Scientist: The target is a DUF2478 domain-containing protein from Leptolinea: MDIDLTTLTQGITILTGGRGSGKTTTCQKWVEQAHRADWHISGLISPAVFENGEKTAIDVINLKSGERRRLANRVNRHTGFDVTDHWNFSPDVMTWSNAALNEHTPCDLFMVDELGPLEFSLRQGWGNAFQALQEGFFRFAVVVIRPELLDEACRIWPYANIIDLDA

The starting nanobody, numbered sequentially like the target, is: QVQLQESGGGLVQPGGSLRLSCAASGSSISRYYMGWYRQPPGKQREWVATINPQDYLSYADSVKGRFAISRDNAKNTVYLQMNDLKPEDTAVYYCNAFRGGDDSWGQGTQVTVSS

In silico complex, binder last:
Amino acid sequence: MDIDLTTLTQGITILTGGRGSGKTTTCQKWVEQAHRADWHISGLISPAVFENGEKTAIDVINLKSGERRRLANRVNRHTGFDVTDHWNFSPDVMTWSNAALNEHTPCDLFMVDELGPLEFSLRQGWGNAFQALQEGFFRFAVVVIRPELLDEACRIWPYANIIDLDA
Amino acid sequence: QVQLQESGGGLVQPGGSLRLSCAASGSSISRYYMGWYRQPPGKQREWVATINPQDYLSYADSVKGRFAISRDNAKNTVYLQMNDLKPEDTAVYYCNAFRGGDDSWGQGTQVTVSS
Repeated sequence: MDIDLTTLTQGITILTGGRGSGKTTTCQKWVEQAHRADWHISGLISPAVFENGEKTAIDVINLKSGERRRLANRVNRHTGFDVTDHWNFSPDVMTWSNAALNEHTPCDLFMVDELGPLEFSLRQGWGNAFQALQEGFFRFAVVVIRPELLDEACRIWPYANIIDLDA
Repeated sequence: QVQLQESGGGLVQPGGSLRLSCAASGSSISRYYMGWYRQPPGKQREWVATINPQDYLSYADSVKGRFAISRDNAKNTVYLQMNDLKPEDTAVYYCNAFRGGDDSWGQGTQVTVSS
């Protein structure tokens, strides 16, 4: 099912859906369509890296600069109590990518793929996204939210349009 | 699904210059994020420079003022002009083309800066 750029409404759109629903693919399509329309794009996208058909890493791309860094690597299964037992995140890359969200340059599309429990519960990780979305230096914004966090996201952005890839 | 071929690497003395080329085929690069990355010996690949689809240029701090990225759409080629080279610039340099679902890498070209 093709969701094109005209599906976005001015202001904030929450893109939600379960794991494997196509959230990052949808974001990639919107970024491509926006570039074809000569839109200025800012924010972050997190493409998966695959080896032999398996996701082995997560990169992050600064959509304004094009700078790409390795955000996380897959680790072997743990027998301990590590709450991030499938992924080893780089603190330096997390700090760098969070700082990129403070670029207060007006843009046509501001993309944040994805905010999760770290951001909502602790205001860590990409916590600068909350201020950036409040300040509104964009015509359109997309924030990717897991279904289990949708109620919290709607409390923070009560006027956001919701696109649910599982609906 | 653009195909990328880097060239122009080699051995150069400190303070010297090289120009790397990344020739693309299969698609026009005019709407891609085109970037240069490098992998120093024993280290992870690191970002060097990018030209975005609106021709916005961005550089790593370690190369600002010494390196210049450019794009020639008529030749479907991206360049990296490297001036005032230092031993720490020694690496395999990779070209990347990114656009939506297309994430393509070249095979790399070796740059060695040694006295």

Colleague: All structures here, and all verdicts on whether binding rises, falls or holds, are computed rather than measured.

Scientist: What does Tyr33Arg do in the binder's CDR1?

Colleague: Tyr33 rests against target His35, Leu63 and Gly66, hydrogen bonding to His35 and the Leu63 backbone. With arginine, predicted affinity decreases sharply. No reliable pose emerges, perhaps because a flexible, charged chain cannot replace the ring's packing.

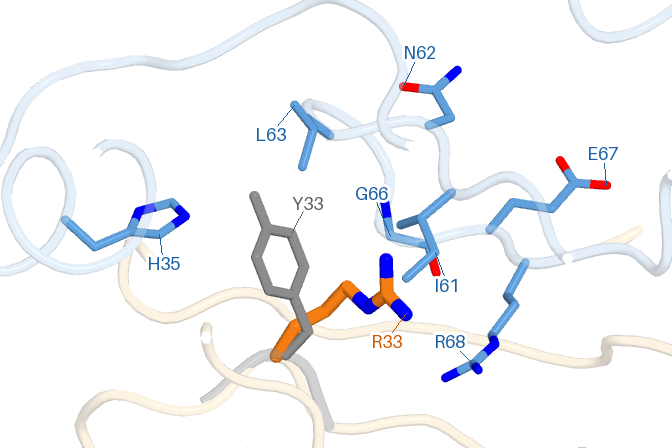
Tyr33Arg laid onto the earlier pose near target His35, Leu63 and Gly66, with the old side chain gray, the new one orange and target residues blue. The close-ups each come from a single predicted structure, whose polar contacts are dashed; the text follows the consensus of the predictions, so the two can differ.

Scientist: And Arg31Lys, in the same loop?

Colleague: Arg31 hydrogen bonds to the backbone of target His35. The modelled interaction gets stronger, and this variant becomes the working design. Lys31 forms a salt bridge with target Asp38, a charge pairing that probably explains the gain.

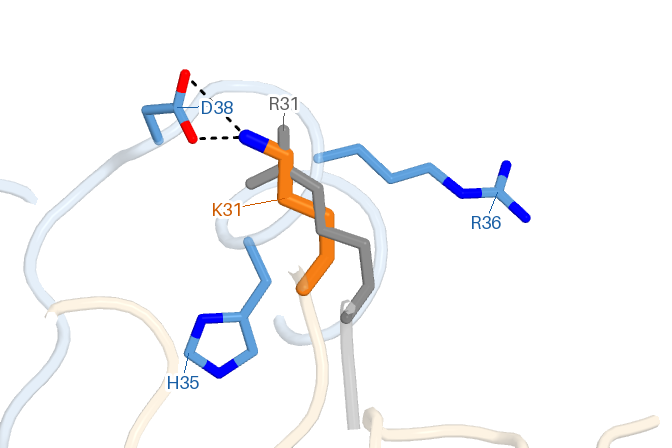
Arg31Lys beside target His35, Arg36 and Asp38.

Scientist: What about Ser30Arg with the reversal Lys31Arg?

Colleague: Ser30 has no lasting contact, while Lys31 pairs with target Asp38. Predicted affinity is about unchanged, so the working design stays. Arg30 finds no steady partner, and Arg31 now bridges to target Asp38 while contacting Arg36 and the His35 backbone. Either positive residue apparently serves when that bridge forms.

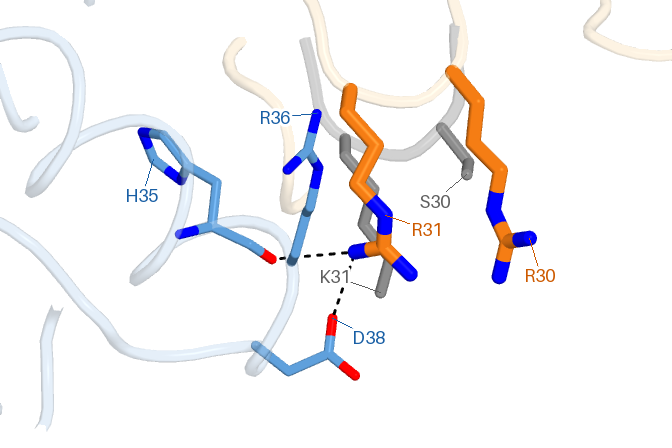
Ser30Arg and Lys31Arg with target His35, Arg36 and Asp38.

Scientist: How does Thr50Pro fare in CDR2?

Colleague: Thr50 lies against Ser65 and Gly66 in a target loop. The substitution is predicted to be very harmful, leaving no dependable pose. Proline removes a backbone NH and restricts the chain, which may spoil a close fit.

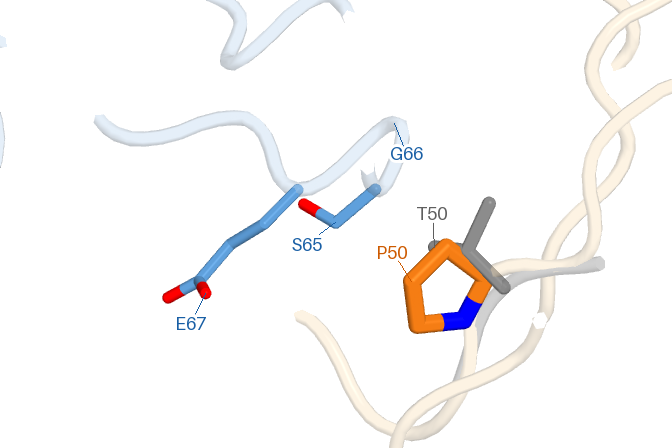
Thr50Pro laid onto the earlier pose by target Ser65, Gly66 and Glu67.

Scientist: Suppose Tyr33Phe comes with Asn52Pro?

Colleague: Tyr33 hydrogen bonds to target His35 and Leu63, and Asn52, in CDR2, to the backbone of target Lys64. The modelled interaction gets much weaker, and the binder cannot be placed with confidence. Both side chains lose their hydrogen bonding groups, a plausible cause, though their effects cannot be separated.

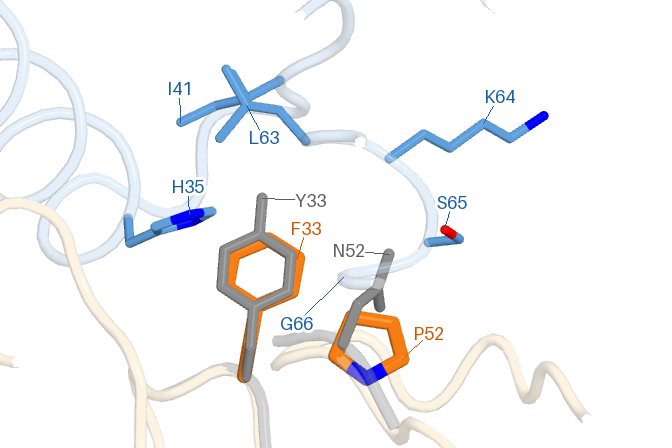
Tyr33Phe and Asn52Pro laid onto the earlier pose near target His35, Leu63 and Lys64.

Scientist: What happens with Gln54Ser?

Colleague: Gln54, in CDR2, hydrogen bonds to the backbone of target Trp39 and leans on His40. Predicted affinity decreases. Serine only grazes Trp39 and is probably too short to maintain either interaction.

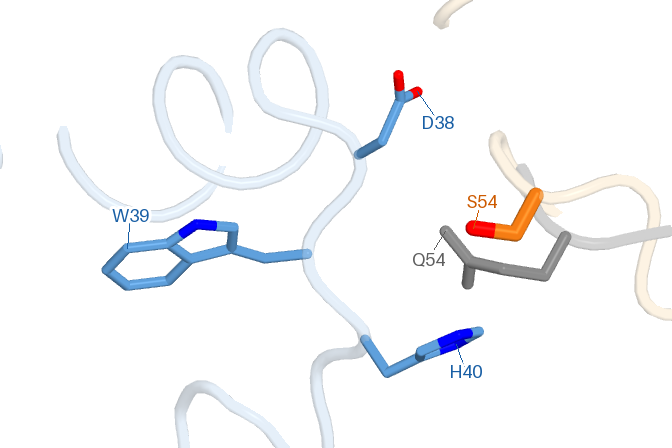
Gln54Ser beside target Asp38, Trp39 and His40.

Scientist: And Thr50Tyr together with Arg99Tyr?

Colleague: Thr50 meets target Ser65 and Gly66, while Arg99, in CDR3, forms a salt bridge with target Glu32 near the like-charged Arg36. This pair is predicted to be very harmful. No convincing pose remains. Tyr50 may crowd the target loop, and Tyr99 cannot form the salt bridge, so either could be responsible.

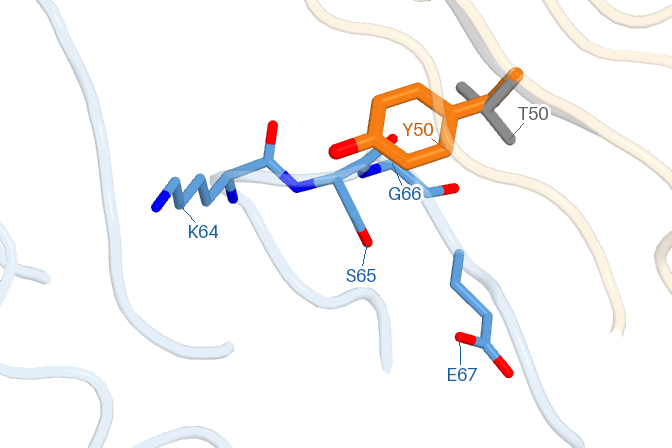
Thr50Tyr laid onto the earlier pose against target Lys64 through Glu67.

Scientist: What of Thr50His with Tyr56Gln?

Colleague: Both CDR2 residues face one target loop, Thr50 at Ser65 and Gly66, and Tyr56 at Lys64 and Ser65. Predicted affinity decreases steeply, with no trustworthy pose. Position 50 may have little room for a ring, although the lost Tyr56 packing could also matter.

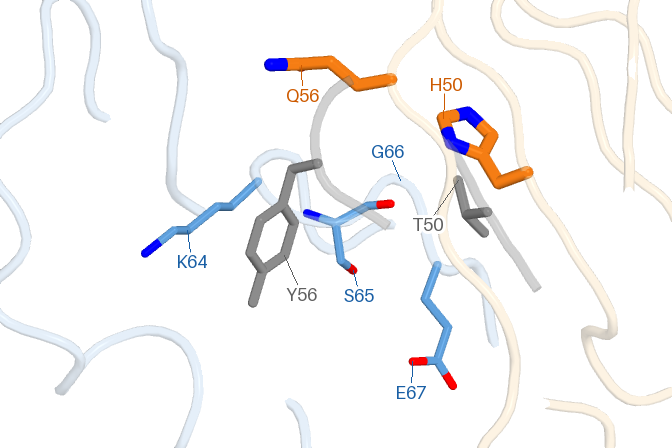
Thr50His and Tyr56Gln with target Lys64 through Glu67.

Scientist: How about Tyr56Glu and Phe98Trp?

Colleague: Tyr56 lies along target Lys64 and Ser65, and Phe98, in CDR3, touches target Ile61. Predicted affinity increases, and both substitutions enter the working design. Glu56 forms a salt bridge with Lys64, while Trp98 spreads over target Val31, Ile45, Ile61 and Leu63. Matching a charge and covering more hydrophobic surface with a larger ring could both help, but neither is isolated.

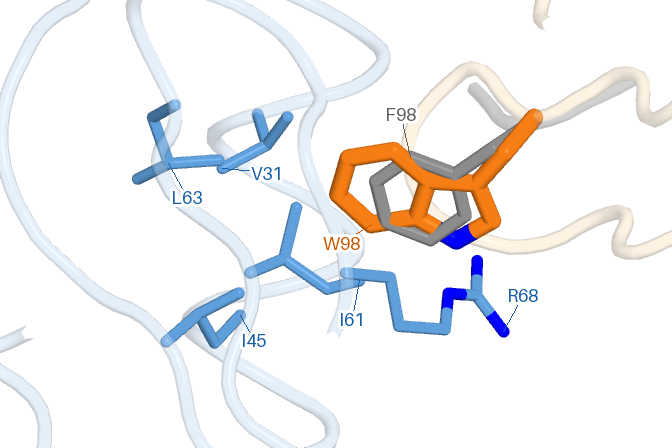
Phe98Trp among target Val31, Ile45, Ile61 and Leu63.

Scientist: What follows from Asn52Asp with Gly101Asn?

Colleague: Asn52 bonds to the backbone of target Lys64, and Gly101, in CDR3, skims target Gln28 and Glu32. The modelled interaction gets far weaker. Asp52 loses the hydrogen bond, and Asn101 only brushes target Thr25 and Gln28. Target Ser65 gains packing from binder Ser58 but loses it from Tyr33. Unlike asparagine, aspartate cannot donate a side-chain hydrogen bond to a backbone carbonyl, which may contribute.

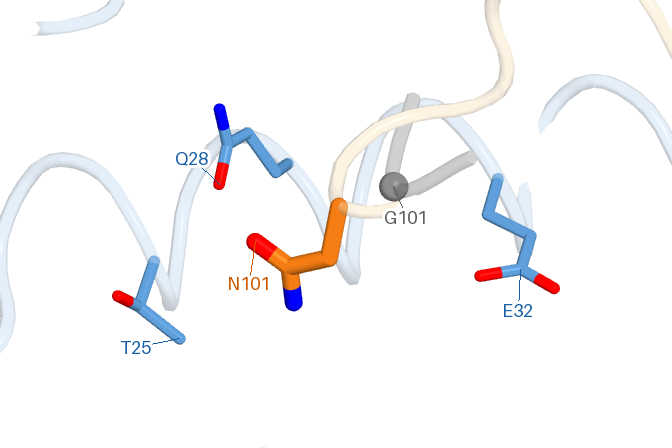
Gly101Asn near target Thr25, Gln28 and Glu32.

Scientist: And Gln54His with Gly101Arg?

Colleague: Gln54 contacts target Trp39 and His40, while Gly101 hardly reaches target Gln28 and Glu32. The combination is predicted to be helpful, and the working design takes both. His54 keeps the Trp39 backbone bond and rests against target Asp38 and His40. Arg101 stretches along the target helix over Gln28, Lys29 and Glu32, making a salt bridge and a backbone hydrogen bond with Glu32.

Binder Arg99 meanwhile gives up its own Glu32 bridge and its closeness to the positive target Arg36. The broader contacts at both sites probably outweigh any repulsion between Arg101 and target Lys29.

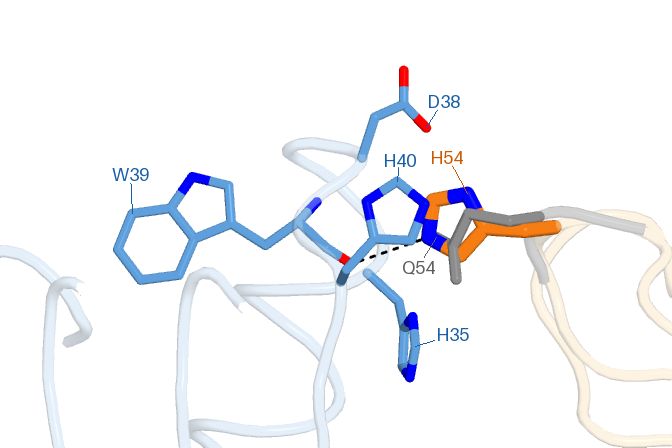
Gln54His beside target Asp38, Trp39 and His40.

Scientist: What does Ser58Arg do in CDR2?

Colleague: Ser58 makes only glancing contact with target Ser65. Predicted affinity decreases greatly. Arg58 finds no stable partner and the binder shifts, separating His54 from target Asp38 and Trp98 from target Ile45, and breaking Arg101's backbone bond to target Glu32. The original pose may not accommodate a long, charged side chain here.

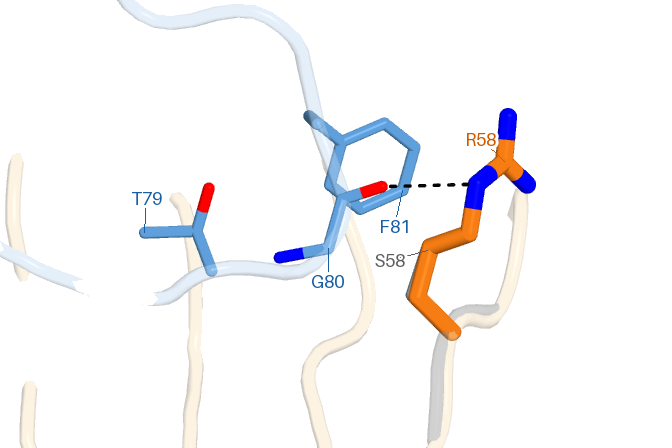
Ser58Arg with target Thr79, Gly80 and Phe81, the earlier binder laid onto the variant's pose.

Scientist: How does Tyr33Ser compare with the working design?

Colleague: Tyr33 covers target His35, Leu63, Ser65 and Gly66, hydrogen bonding to the first two. Serine is predicted to be very harmful. It merely grazes His35 and Gly66. Binder Trp98 and Arg99 settle against His35, and Lys31 against target Arg36, but Trp98 leaves target Ile45 and Arg101 loses its backbone bond to target Glu32. The rearrangement apparently cannot make up for the missing tyrosine.

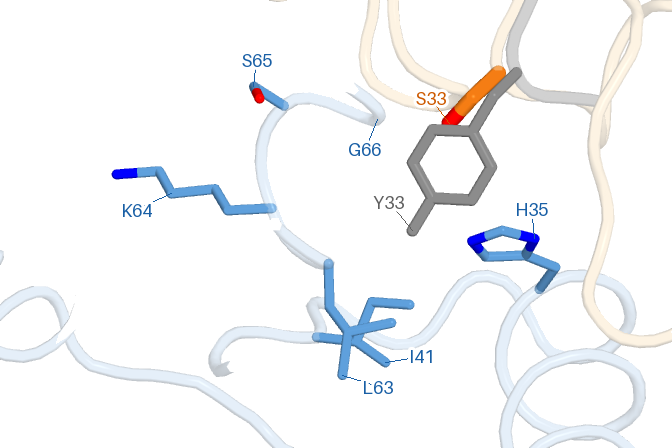
Tyr33Ser near target His35, Leu63, Ser65 and Gly66.

Scientist: And Tyr33Ile paired with Arg99Lys?

Colleague: Tyr33 spans target His35 and the Leu63 loop, while Arg99 now just brushes target Gln28, Val31 and Glu32. The modelled interaction gets much weaker. Ile33 retains packing with His35 and Gly66 but makes no hydrogen bonds. Lys99 gains a salt bridge to Glu32, while binder Arg101 loses its backbone bond there. Given the other variants at 33, losing tyrosine is the likelier cause.

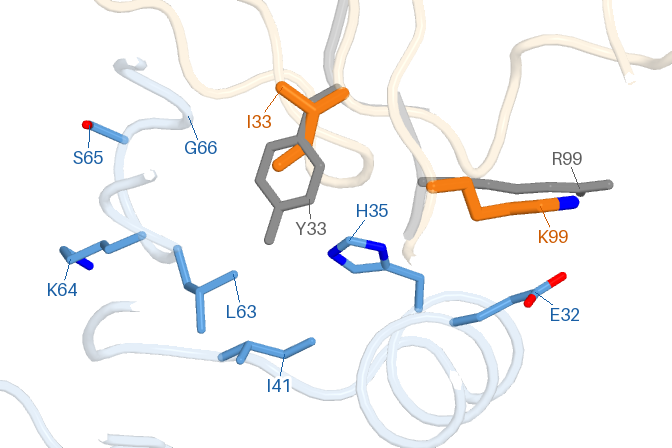
Tyr33Ile and Arg99Lys with target Glu32, His35, Leu63 and Gly66.

Scientist: What about Asn52Gly and Glu56Gln?

Colleague: Both old residues hold target Lys64, Asn52 by its backbone and Glu56 by its charge. There is a large decrease in predicted affinity. Gly52 makes no lasting contact, and Gln56 trades the salt bridge for a bond to the Lys64 backbone. Framework Tyr37 loses its bond to the backbone of target Arg68, and binder Arg99 approaches target Arg36. Holding Lys64 in both ways seems preferable.

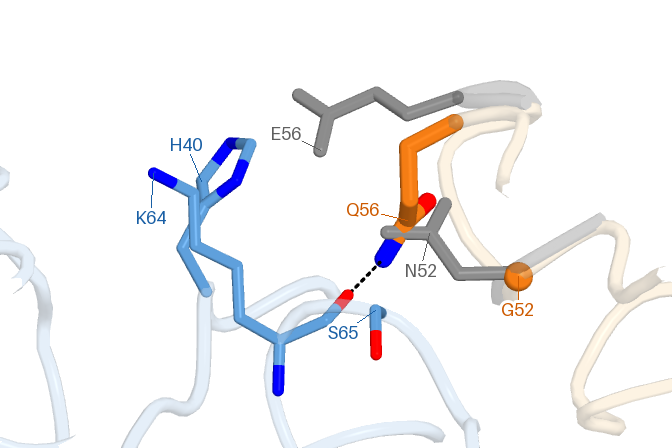
Asn52Gly and Glu56Gln near target His40, Lys64 and Ser65.

Scientist: Suppose CDR3 takes Arg99Tyr and Arg101Lys?

Colleague: Arg99 lightly touches the target helix, where Arg101 covers Gln28, Lys29 and Glu32. Together they are predicted to be very harmful. Tyr99 contacts Glu32 and bonds to its backbone, but Lys101 lies against target Thr25, still near the positive Lys29, and binder Trp98 loses target Val31. Neither position now pairs with Glu32's charge, which may explain the loss.

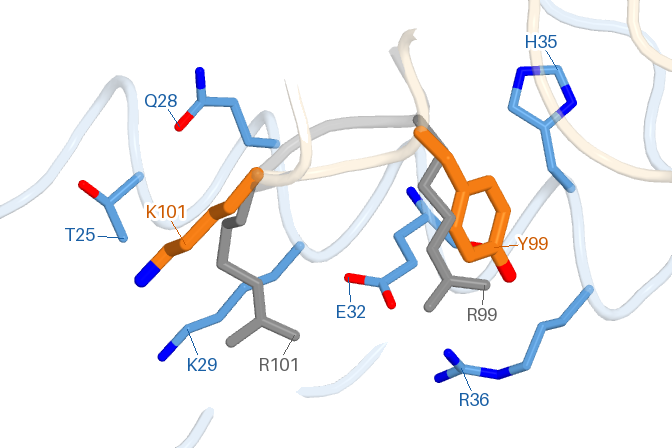
Arg99Tyr and Arg101Lys with target Thr25, Gln28, Lys29 and Glu32.

Scientist: What comes of Tyr33Asp with Gly100Glu?

Colleague: Tyr33 sits against target His35 and the Leu63 loop, and Gly100, in CDR3, skims target Gln28 and Glu32. Predicted affinity decreases sharply, and no pose is reliable. Losing the tyrosine may suffice, though Glu100 could also repel Glu32.

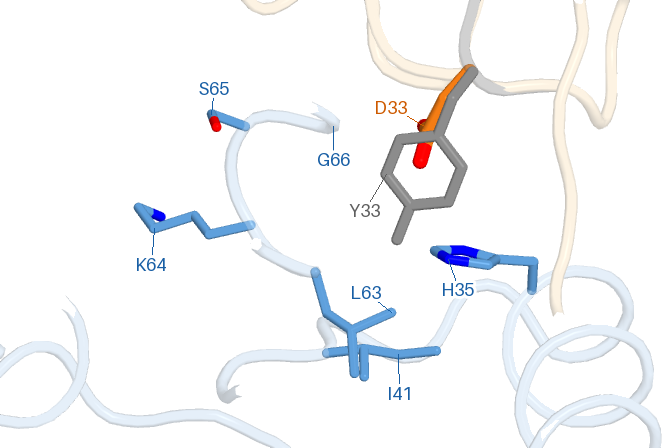
Tyr33Asp laid onto the earlier pose near target His35, Leu63 and Gly66.

Scientist: And Ser58Asn with Gly100Ala?

Colleague: Ser58 grazes target Ser65, as Gly100 does target Gln28 and Glu32. The modelled interaction gets far weaker. Asn58 fits against Ser65 and Ala100 against Gln28, but Trp98 loses target Val31, Arg101 loses its backbone bond to Glu32, and Arg99 nears target Arg36. Added bulk may disturb the fit, though the contacts do not fully explain so large a drop.

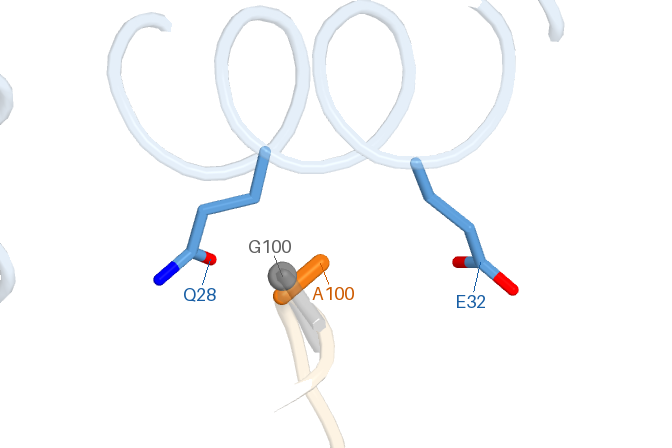
Gly100Ala beside target Gln28 and Glu32.

Scientist: Which design comes out best overall?

Colleague: The one carrying Arg31Lys, Gln54His, Tyr56Glu, Phe98Trp and Gly101Arg. Its interface is modelled with confidence, and its predicted affinity is far above that of the start: QVQLQESGGGLVQPGGSLRLSCAASGSSISKYYMGWYRQPPGKQREWVATINPHDELSYADSVKGRFAISRDNAKNTVYLQMNDLKPEDTAVYYCNAWRGRDDSWGQGTQVTVSS

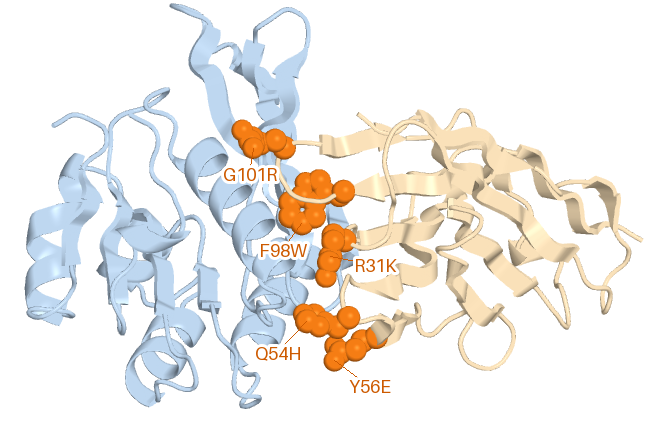
The whole final complex, with the target pale blue, the binder pale orange and side chains that differ from the start as orange spheres.

Scientist: So what does this target want from a binder?

Colleague: The predictions favor tyrosine at 33, offering both a ring and a hydroxyl to target His35 and the Leu63 loop. Along that loop they favor a compact threonine at 50 and a hydrogen bond donor, asparagine, at 52. A positive residue at 31 suits target Asp38.

From substitutions made in pairs, they also favor glutamate at 56 for target Lys64, tryptophan at 98 for the hydrophobic patch around target Ile61, histidine at 54 for target Asp38 through His40, and arginine at 101 for target Glu32. Binder Tyr37 and Asp103 hold target Arg68, and binder Trp47 meets target Glu67, but no variant tests them.

The predictions disfavor replacing Tyr33, putting a ring at 50, removing the amide at 52 or shortening 54 to serine. They also favor keeping 58, and possibly 100, small, even though both scarcely reach the target.